Shaping a minibinder for acylphosphatase

The site considered here on acylphosphatase poses a mixed chemical problem. Exposed aromatic and aliphatic side chains lie among lysines and an arginine, so a binder has to cover nonpolar surface while accommodating positive charge close by. None of the designs below was made or assayed, and their structures and binding outcomes are all predictions.

Target sequence: MAEGDTLVSVDYEIFGKVQGVFFRKYTQAEGKKLGLVGWVQNTDRGTVQGQLQGPISKVRRMQEWLETKGSPKSHIDRANFSNEKVILKLDYSEFQIVK

Starting design, a helical minibinder of 82 residues: NNNSPSKRRVLEYAKRLLRDFARYIGFPEEFVQWLIREMERMNEEELRELFRQFIEDFEQFMREAGLLDEEYFEEMWGVLAE

Predicted structure:
């Protein structure tokens, strides 16, 4: 069997003081550091949302970062994760900030 | 080309904005330097998009803090509109 990490896809939405604090760029940087692909975007609701894809162990580390750390001066009230699924291939080639 | 006068001007303003924003929010110096190197390697289209995102974030931060300087941001938006 494969001894490496299973690839997963997870959607997220982060609530709190997460806009106007460089959160999107920090999210992109952390995702790239962990070797993840996906995207991040500000919403009209004042939240930050997106999708993570990659090895499950790295996705779990990113989820913890999104729940507890974020950018300097951000305040994370809660993080919702949804639509987690095992994937056979990555759907993106990088981690993009989306308009 | 990648060293065009218009790119150089946008890069100059984006760096200034980044350093100003860093003073208020406390970005680690190593992150600021890494980001400056990334901006220097971007083509003009990529750099303008990043600059727009910087302006949006910094302007929102200053507005919420009650520190909005309208002339400062008019200048930044003006450079981006060139």
């Amino acid at each position: 069997m494969a001894e490496g990490d299973t690839l997963v896809s997870v959607d997220y939405e982060i609530f709190g003081k997460v806009q106007g604090v460089f959160f999107r760029k920090y999210t992109q940087a952390e995702g790239k550091k962990l070797g993840l692909v996906g995207w991040v975007q500000n919403t009209d609701r004042g939240t930050v949302q997106g999708q993570l894809q990659g090895p499950i162990s790295k996705v779990r580390r990113m989820q913890e970062w999104l729940e507890t750390k974020g950018s300097p001066k951000s305040h994370i009230d809660r993080a919702n994760f949804s639509n987690e699924k095992v994937i056979l291939k990555l759907d993106y080639s990088e981690f993009q900030i989306v308009k | 080309n990648n060293n065009s006068p218009s790119k150089r001007r946008v890069l100059e303003y984006a760096k200034r904005l980044l350093r100003d924003f860093a003073r208020y929010i406390g970005f680690p110096e190593e992150f600021v330097q890494w980001l400056i190197r990334e901006m220097e390697r971007m083509n003009e289209e990529e750099l303008r998009e990043l600059f727009r995102q910087f302006i949006e974030d910094f302007e929102q931060f200053m507005r919420e803090a009650g520190l909005l300087d309208e002339e400062y941001f008019e200048e930044m938006w003006g450079v981006l509109a060139e």

1. The first round made Ile25→Tyr in binder helix 1. The starting design could not be placed reliably on the target, so the contacts of Ile25 were unknown. The variant scored below the start and was dropped. Its placement was also uncertain, leaving no structural explanation.

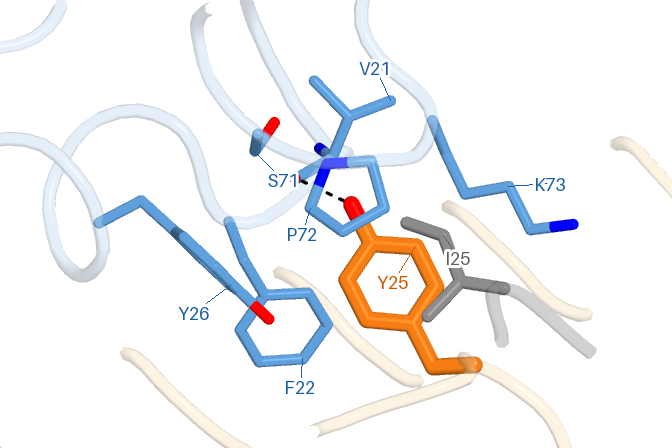
Ile25→Tyr near target Val21, Phe22, Tyr26, Pro72 and Lys73, with the old side chain gray, the new one orange and target residues blue. Dashes in these pictures mark polar contacts in a single prediction; the text follows the consensus of the predictions, so the two can differ.

2. Tyr24→Phe + Leu50→Ile + Glu56→Arg altered helices 1 and 3 of the start, again at residues with no known partners. Predicted affinity decreased. No dependable binding geometry emerged, and the loss could not be assigned to any one substitution.

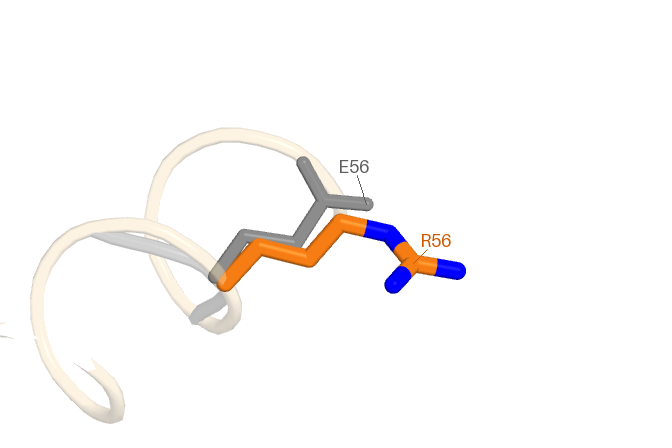
Glu56→Arg, with the old binder laid onto the new pose and no target residue near enough to draw.

3. Glu49→Tyr replaced an acid in helix 3 whose contacts were likewise undefined. The modelled interaction got weaker, so the start was retained. The complex remained too uncertain to suggest why.

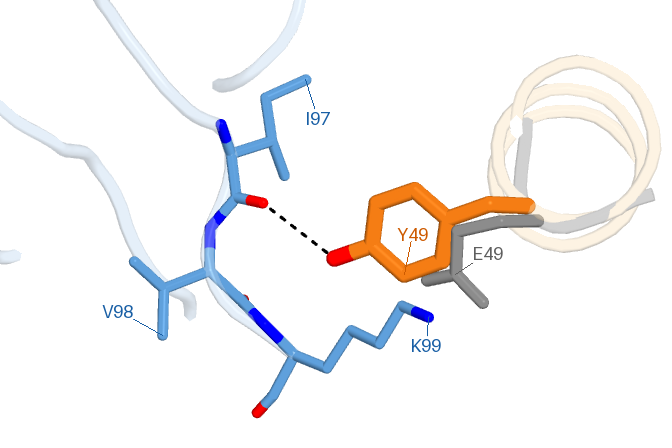
Glu49→Tyr beside target Ile97, Val98 and Lys99.

4. Phe21→Ala removed an aromatic ring, with no established partner, from helix 1. The variant scored far above the start and became the best design so far. The binder now had a well-defined placement, with its Ala21 against target Phe22. Probably the larger side chain had occupied space that the target's ring needed, whereas a methyl group left room for it.

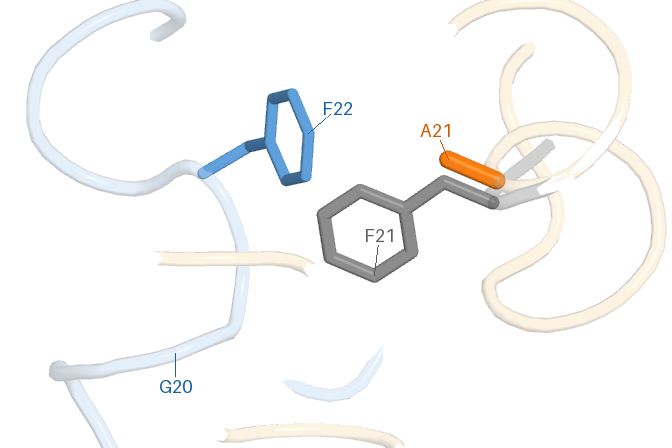
Phe21→Ala beside target Gly20 and Phe22.

5. Gln53→Glu put a charge on a helix 3 residue that lay against target Ile97. Predicted affinity decreased relative to the Ala21 design. The glutamate kept that contact but gained no salt bridge, so it may have paid for shedding water without compensation.

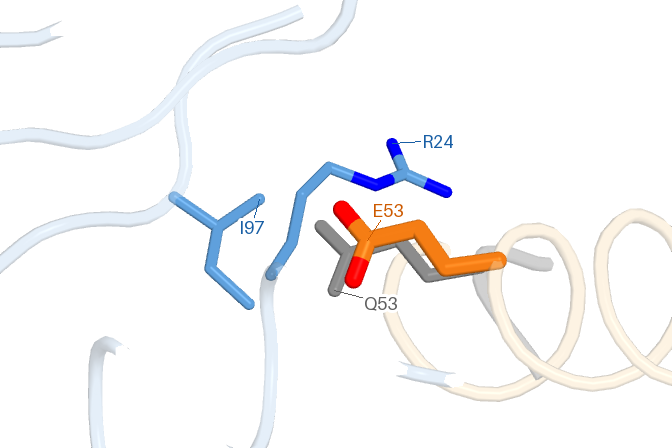
Gln53→Glu with target Arg24 and Ile97.

6. Gln53→Glu + Phe54→Met + Glu56→Lys changed helix 3, where Gln53 touched target Ile97, Phe54 touched target Phe22 and Glu56 paired with target Arg24. The modelled interaction got much weaker. Glu53 took over the pairing with Arg24, Met54 stayed on Phe22 and Lys56 found no lasting partner. Binder Phe31 gained contact with target Lys25, while binder Gln60 lost target Gln19. A charge reversal near a basic surface was a plausible cost, but was not tested alone.

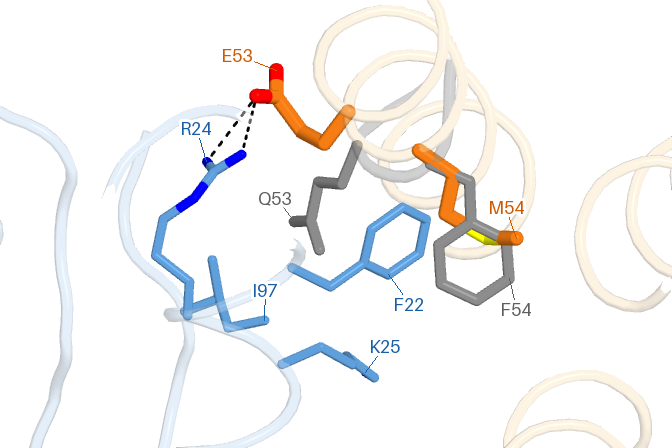
Gln53→Glu + Phe54→Met with target Phe22, Arg24, Lys25 and Ile97.

7. Asn1→Glu + Asn43→Gly + Gln53→Glu replaced two loop residues that did not engage the target, along with the glutamine on target Ile97. This scored far below the best design so far. Glu53 still touched Ile97 and the loop positions stayed free, so the contacts did not explain why the loss exceeded that of round 5.

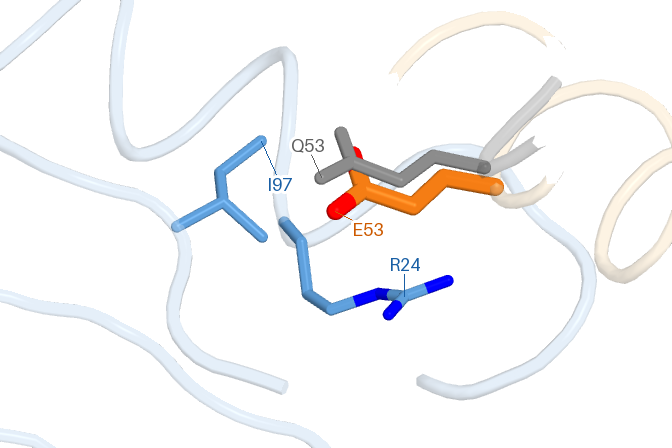
The Gln53→Glu substitution beside target Arg24 and Ile97.

8. Phe61→Gln exchanged a helix 3 ring that rested on target Val21 and Lys73 for an amide. Predicted affinity decreased sharply, and the binder's position became uncertain. The ring had probably shielded the valine and the hydrocarbon stem of the lysine, a job poorly suited to a polar group.

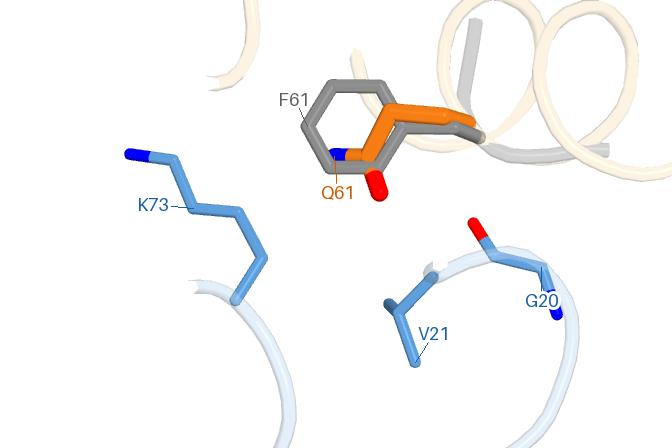
Phe61→Gln with target Gly20, Val21 and Lys73.

9. Gln60→Arg lengthened a helix 3 side chain lying against target Gln19 and Gly20. The modelled interaction got weaker. Arginine kept both contacts and even added a hydrogen bond to Gln19, so the contacts alone did not account for the loss. Its positive charge may have been unwelcome near target Lys17.

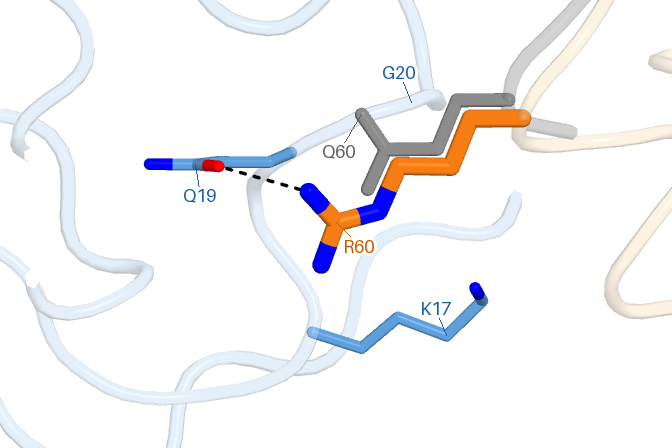
Gln60→Arg with target Lys17, Gln19 and Gly20.

10. Phe54→Met, now alone, replaced the helix 3 ring that touched target Phe22. Predicted affinity increased, and Met54 was carried forward with Ala21. Methionine kept the contact, and binder Phe31 came against target Lys25. A flexible nonpolar chain may have fitted around the target's ring more easily. The loss in round 6 therefore probably arose from the accompanying substitutions.

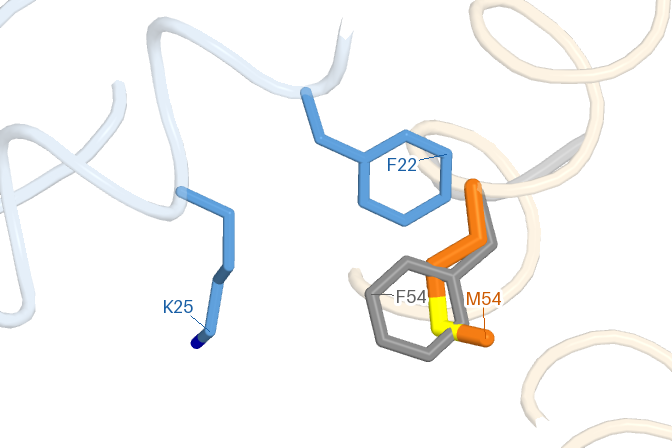
Phe54→Met with target Phe22 and Lys25.

11. Glu49→Trp enlarged a helix 3 residue that only grazed target Lys99. The variant scored below the best design so far. Tryptophan spread over target Ile97, Val98 and Lys99, but binder Gln53 left Ile97 to hydrogen-bond with target Arg24, and binder Glu56 lost its salt bridge to that arginine. The added packing apparently did not repay the rearrangement.

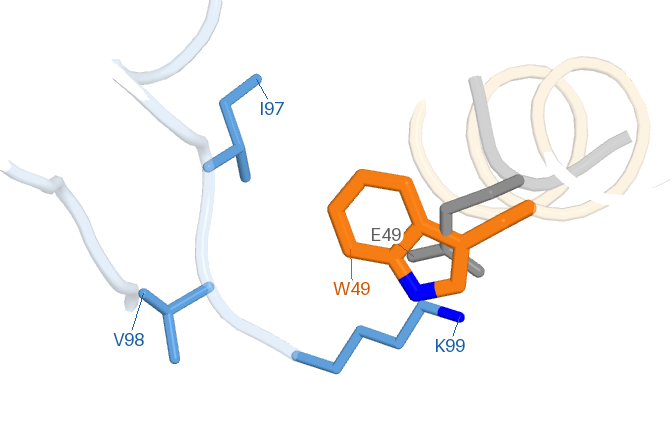
Glu49→Trp with target Ile97, Val98 and Lys99.

12. Ile25→Met + Pro28→Arg + Trp34→Val spanned helix 1, the following loop and helix 2. Ile25 had touched target Phe22, Pro72 and Lys73, with a backbone hydrogen bond to the lysine. Pro28 had brushed target Tyr26, and Trp34 had covered target Lys25 and Ala29. The modelled interaction got stronger, and all three substitutions were kept. Met25 lay against target Val21, Phe22 and Lys73, the Arg28 backbone hydrogen-bonded to Tyr26, and Val34 sat clear of the target. Binder Phe27 reached Pro72, while the salt bridge from binder Glu56 to target Arg24 was lost. The loop may have seated better, though no single substitution could be credited.

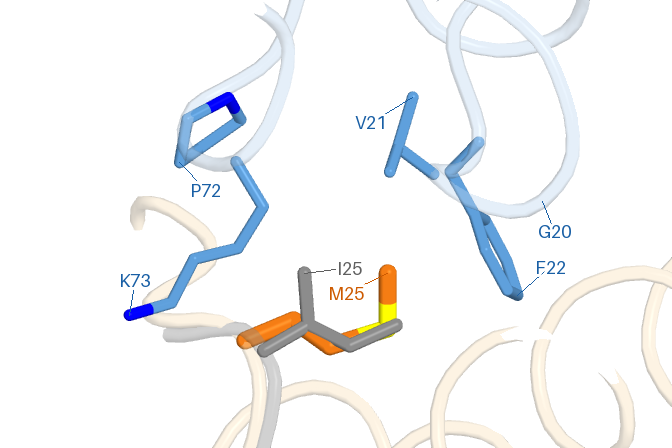
Ile25→Met with target Gly20, Val21, Phe22, Pro72 and Lys73.

13. Asp57→Leu replaced a helix 3 residue that lay against target Gly20 and Phe22, hydrogen-bonded to the Phe22 backbone and paired with target Arg24. Predicted affinity decreased steeply, and the binder could no longer be placed with confidence. Leucine has a similar branched shape but can make neither polar interaction, which likely explained the loss.

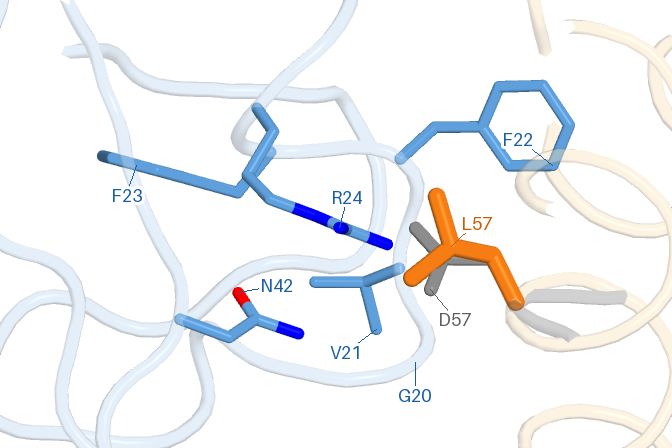
Asp57→Leu laid onto the earlier design's pose, near target Gly20, Val21, Phe22, Phe23 and Arg24.

14. Asn3→Asp + Glu49→Asp + Gln53→Asp changed a free loop residue and two helix 3 residues in glancing contact, Glu49 with target Lys99 and Gln53 with target Arg24 and Ile97. Predicted affinity was essentially unchanged, and the set was not kept. Asp3 and Asp49 had no stable partners, while Asp53 formed a salt bridge with Lys99. Binder Arg28 came close to target Lys33, a repulsion that may have offset the gain.

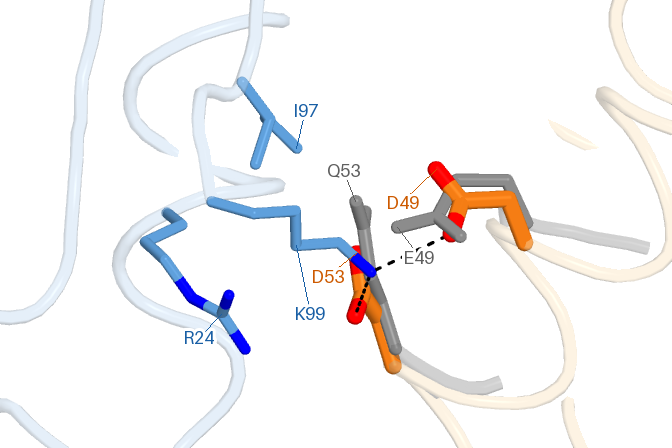
Glu49→Asp + Gln53→Asp with target Arg24, Ile97 and Lys99.

15. Glu64→Asp shortened the helix 3 acid paired with target Lys17. It scored about level with the best design so far, which retained glutamate. The salt bridge survived, suggesting that the flexible lysine could reach either acid.

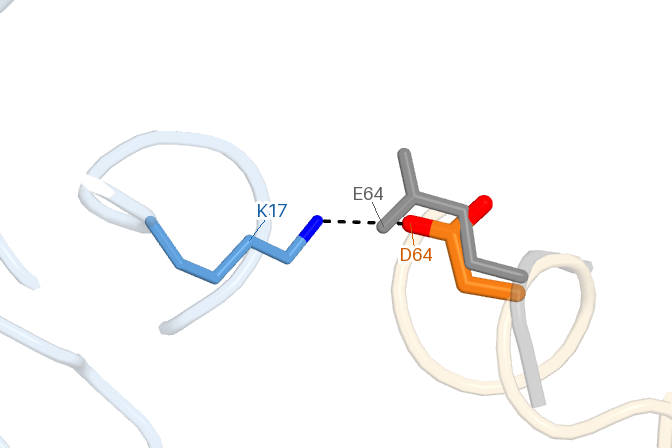
Glu64→Asp with target Lys17.

16. Phe61→Lys replaced the helix 3 ring, which by then rested on target Lys73. The modelled interaction got far weaker, and the binding geometry became unreliable. As with glutamine in round 8, loss of nonpolar cover was the likely cause, perhaps compounded by repulsion between the lysines.

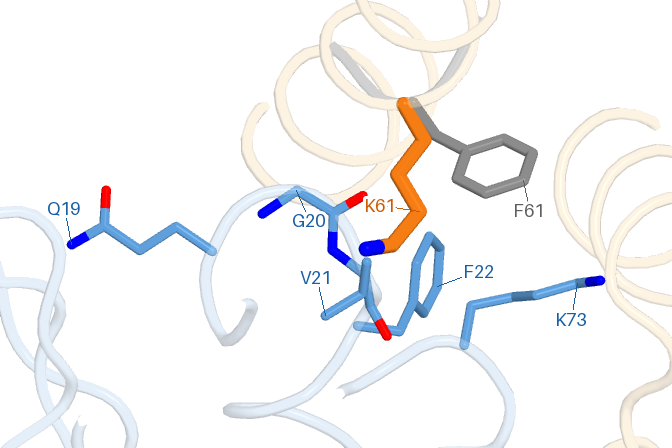
Phe61→Lys laid onto the earlier design's pose, near target Gln19, Gly20, Val21, Phe22 and Lys73.

17. Tyr24→Arg + Phe27→Tyr + Glu64→Arg altered a helix 1 residue that skimmed target Lys73, a loop ring set against target Phe22, Tyr26 and Pro72, and the acid paired with target Lys17. Predicted affinity decreased greatly. Arg24 and Tyr27 of the binder kept the old contacts, but Arg64 pressed against the like-charged Lys17 while hydrogen-bonding to the backbone of target Gln19. Binder Glu56 regained target Arg24, and binder Ala21 lost Phe22. The charge reversal was a likely contributor, although it was not isolated.

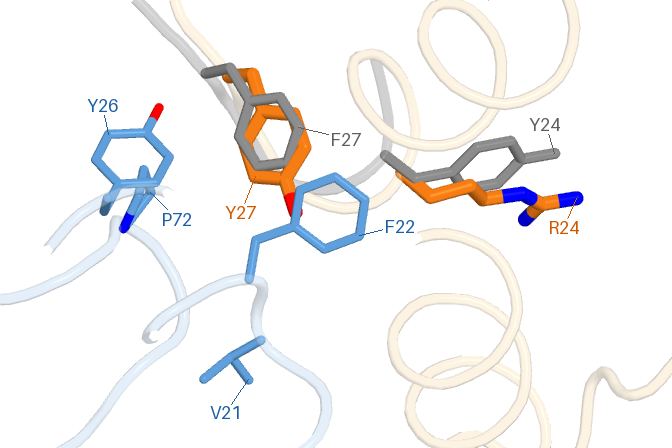
Tyr24→Arg + Phe27→Tyr with target Val21, Phe22, Tyr26 and Pro72.

18. Glu30→Ala + Leu35→Tyr + Glu56→Arg changed helices 2 and 3. Leu35 had rested on target Lys25, while Glu30 and Glu56 had lightly touched target Lys33 and Arg24, respectively. The variant scored far below the best design so far. Tyr35 contacted target Phe22 as well as Lys25, but binder Leu50 lost Lys25, and neither Ala30 nor Arg56 held a partner. Crowding by the ring, the loss of negative charge, or both could have been responsible.

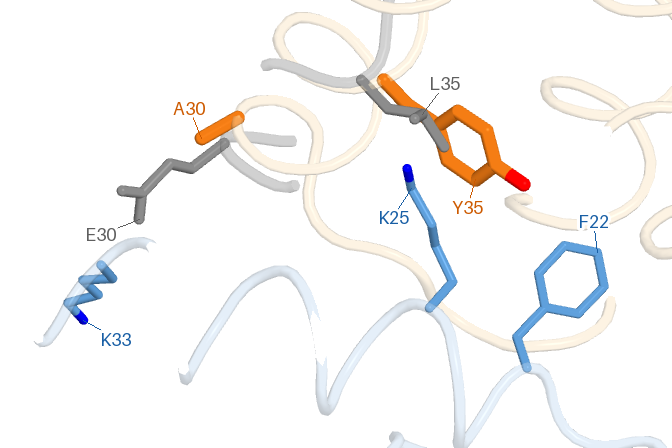
Glu30→Ala + Leu35→Tyr with target Phe22, Lys25 and Lys33.

The best design overall came from round 12 and carried Phe21→Ala + Ile25→Met + Pro28→Arg + Trp34→Val + Phe54→Met. It scored far above the start, with a confidently modelled interface.

Final sequence: NNNSPSKRRVLEYAKRLLRDAARYMGFREEFVQVLIREMERMNEEELRELFRQMIEDFEQFMREAGLLDEEYFEEMWGVLAE

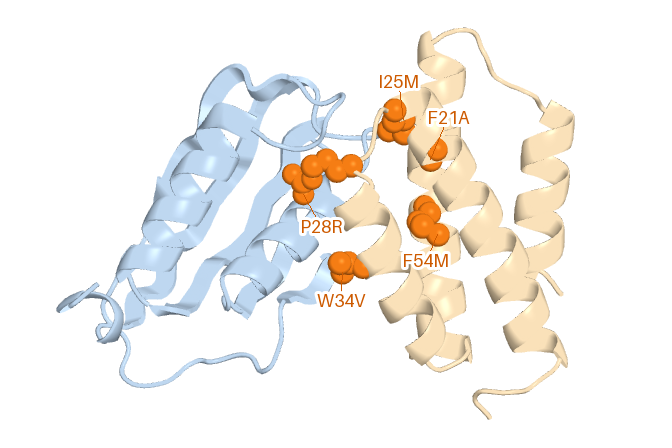
The whole final complex, with the target pale blue, the binder pale orange and side chains that differ from the start as orange spheres.

Taken together, the predictions favored a roomy nonpolar pocket around target Phe22, formed by a small alanine at binder position 21, flexible methionines at 25 and 54, and Phe27. Ala21 and Met54 each helped as single substitutions, whereas Met25 was supported only as part of a set. Beside the pocket, binder position 61 favored its aromatic ring against target Lys73, and binder Phe31, Leu35 and Leu50 supplied nonpolar cover for target Lys25.

Around this core, the predictions favored acids facing the target's bases. Binder Asp57 engaged both target Arg24 and the Phe22 backbone, and either acid at position 64 served target Lys17. Binder Glu38 paired with target Lys32, though it was never varied. The models disfavored phenylalanine at binder position 21, polar residues at 61, leucine at 57, large aromatics at 49 and glutamate at 53. Every variant with a positive charge at 56, 60 or 64 also lost predicted affinity, although only at 60 was that change made alone.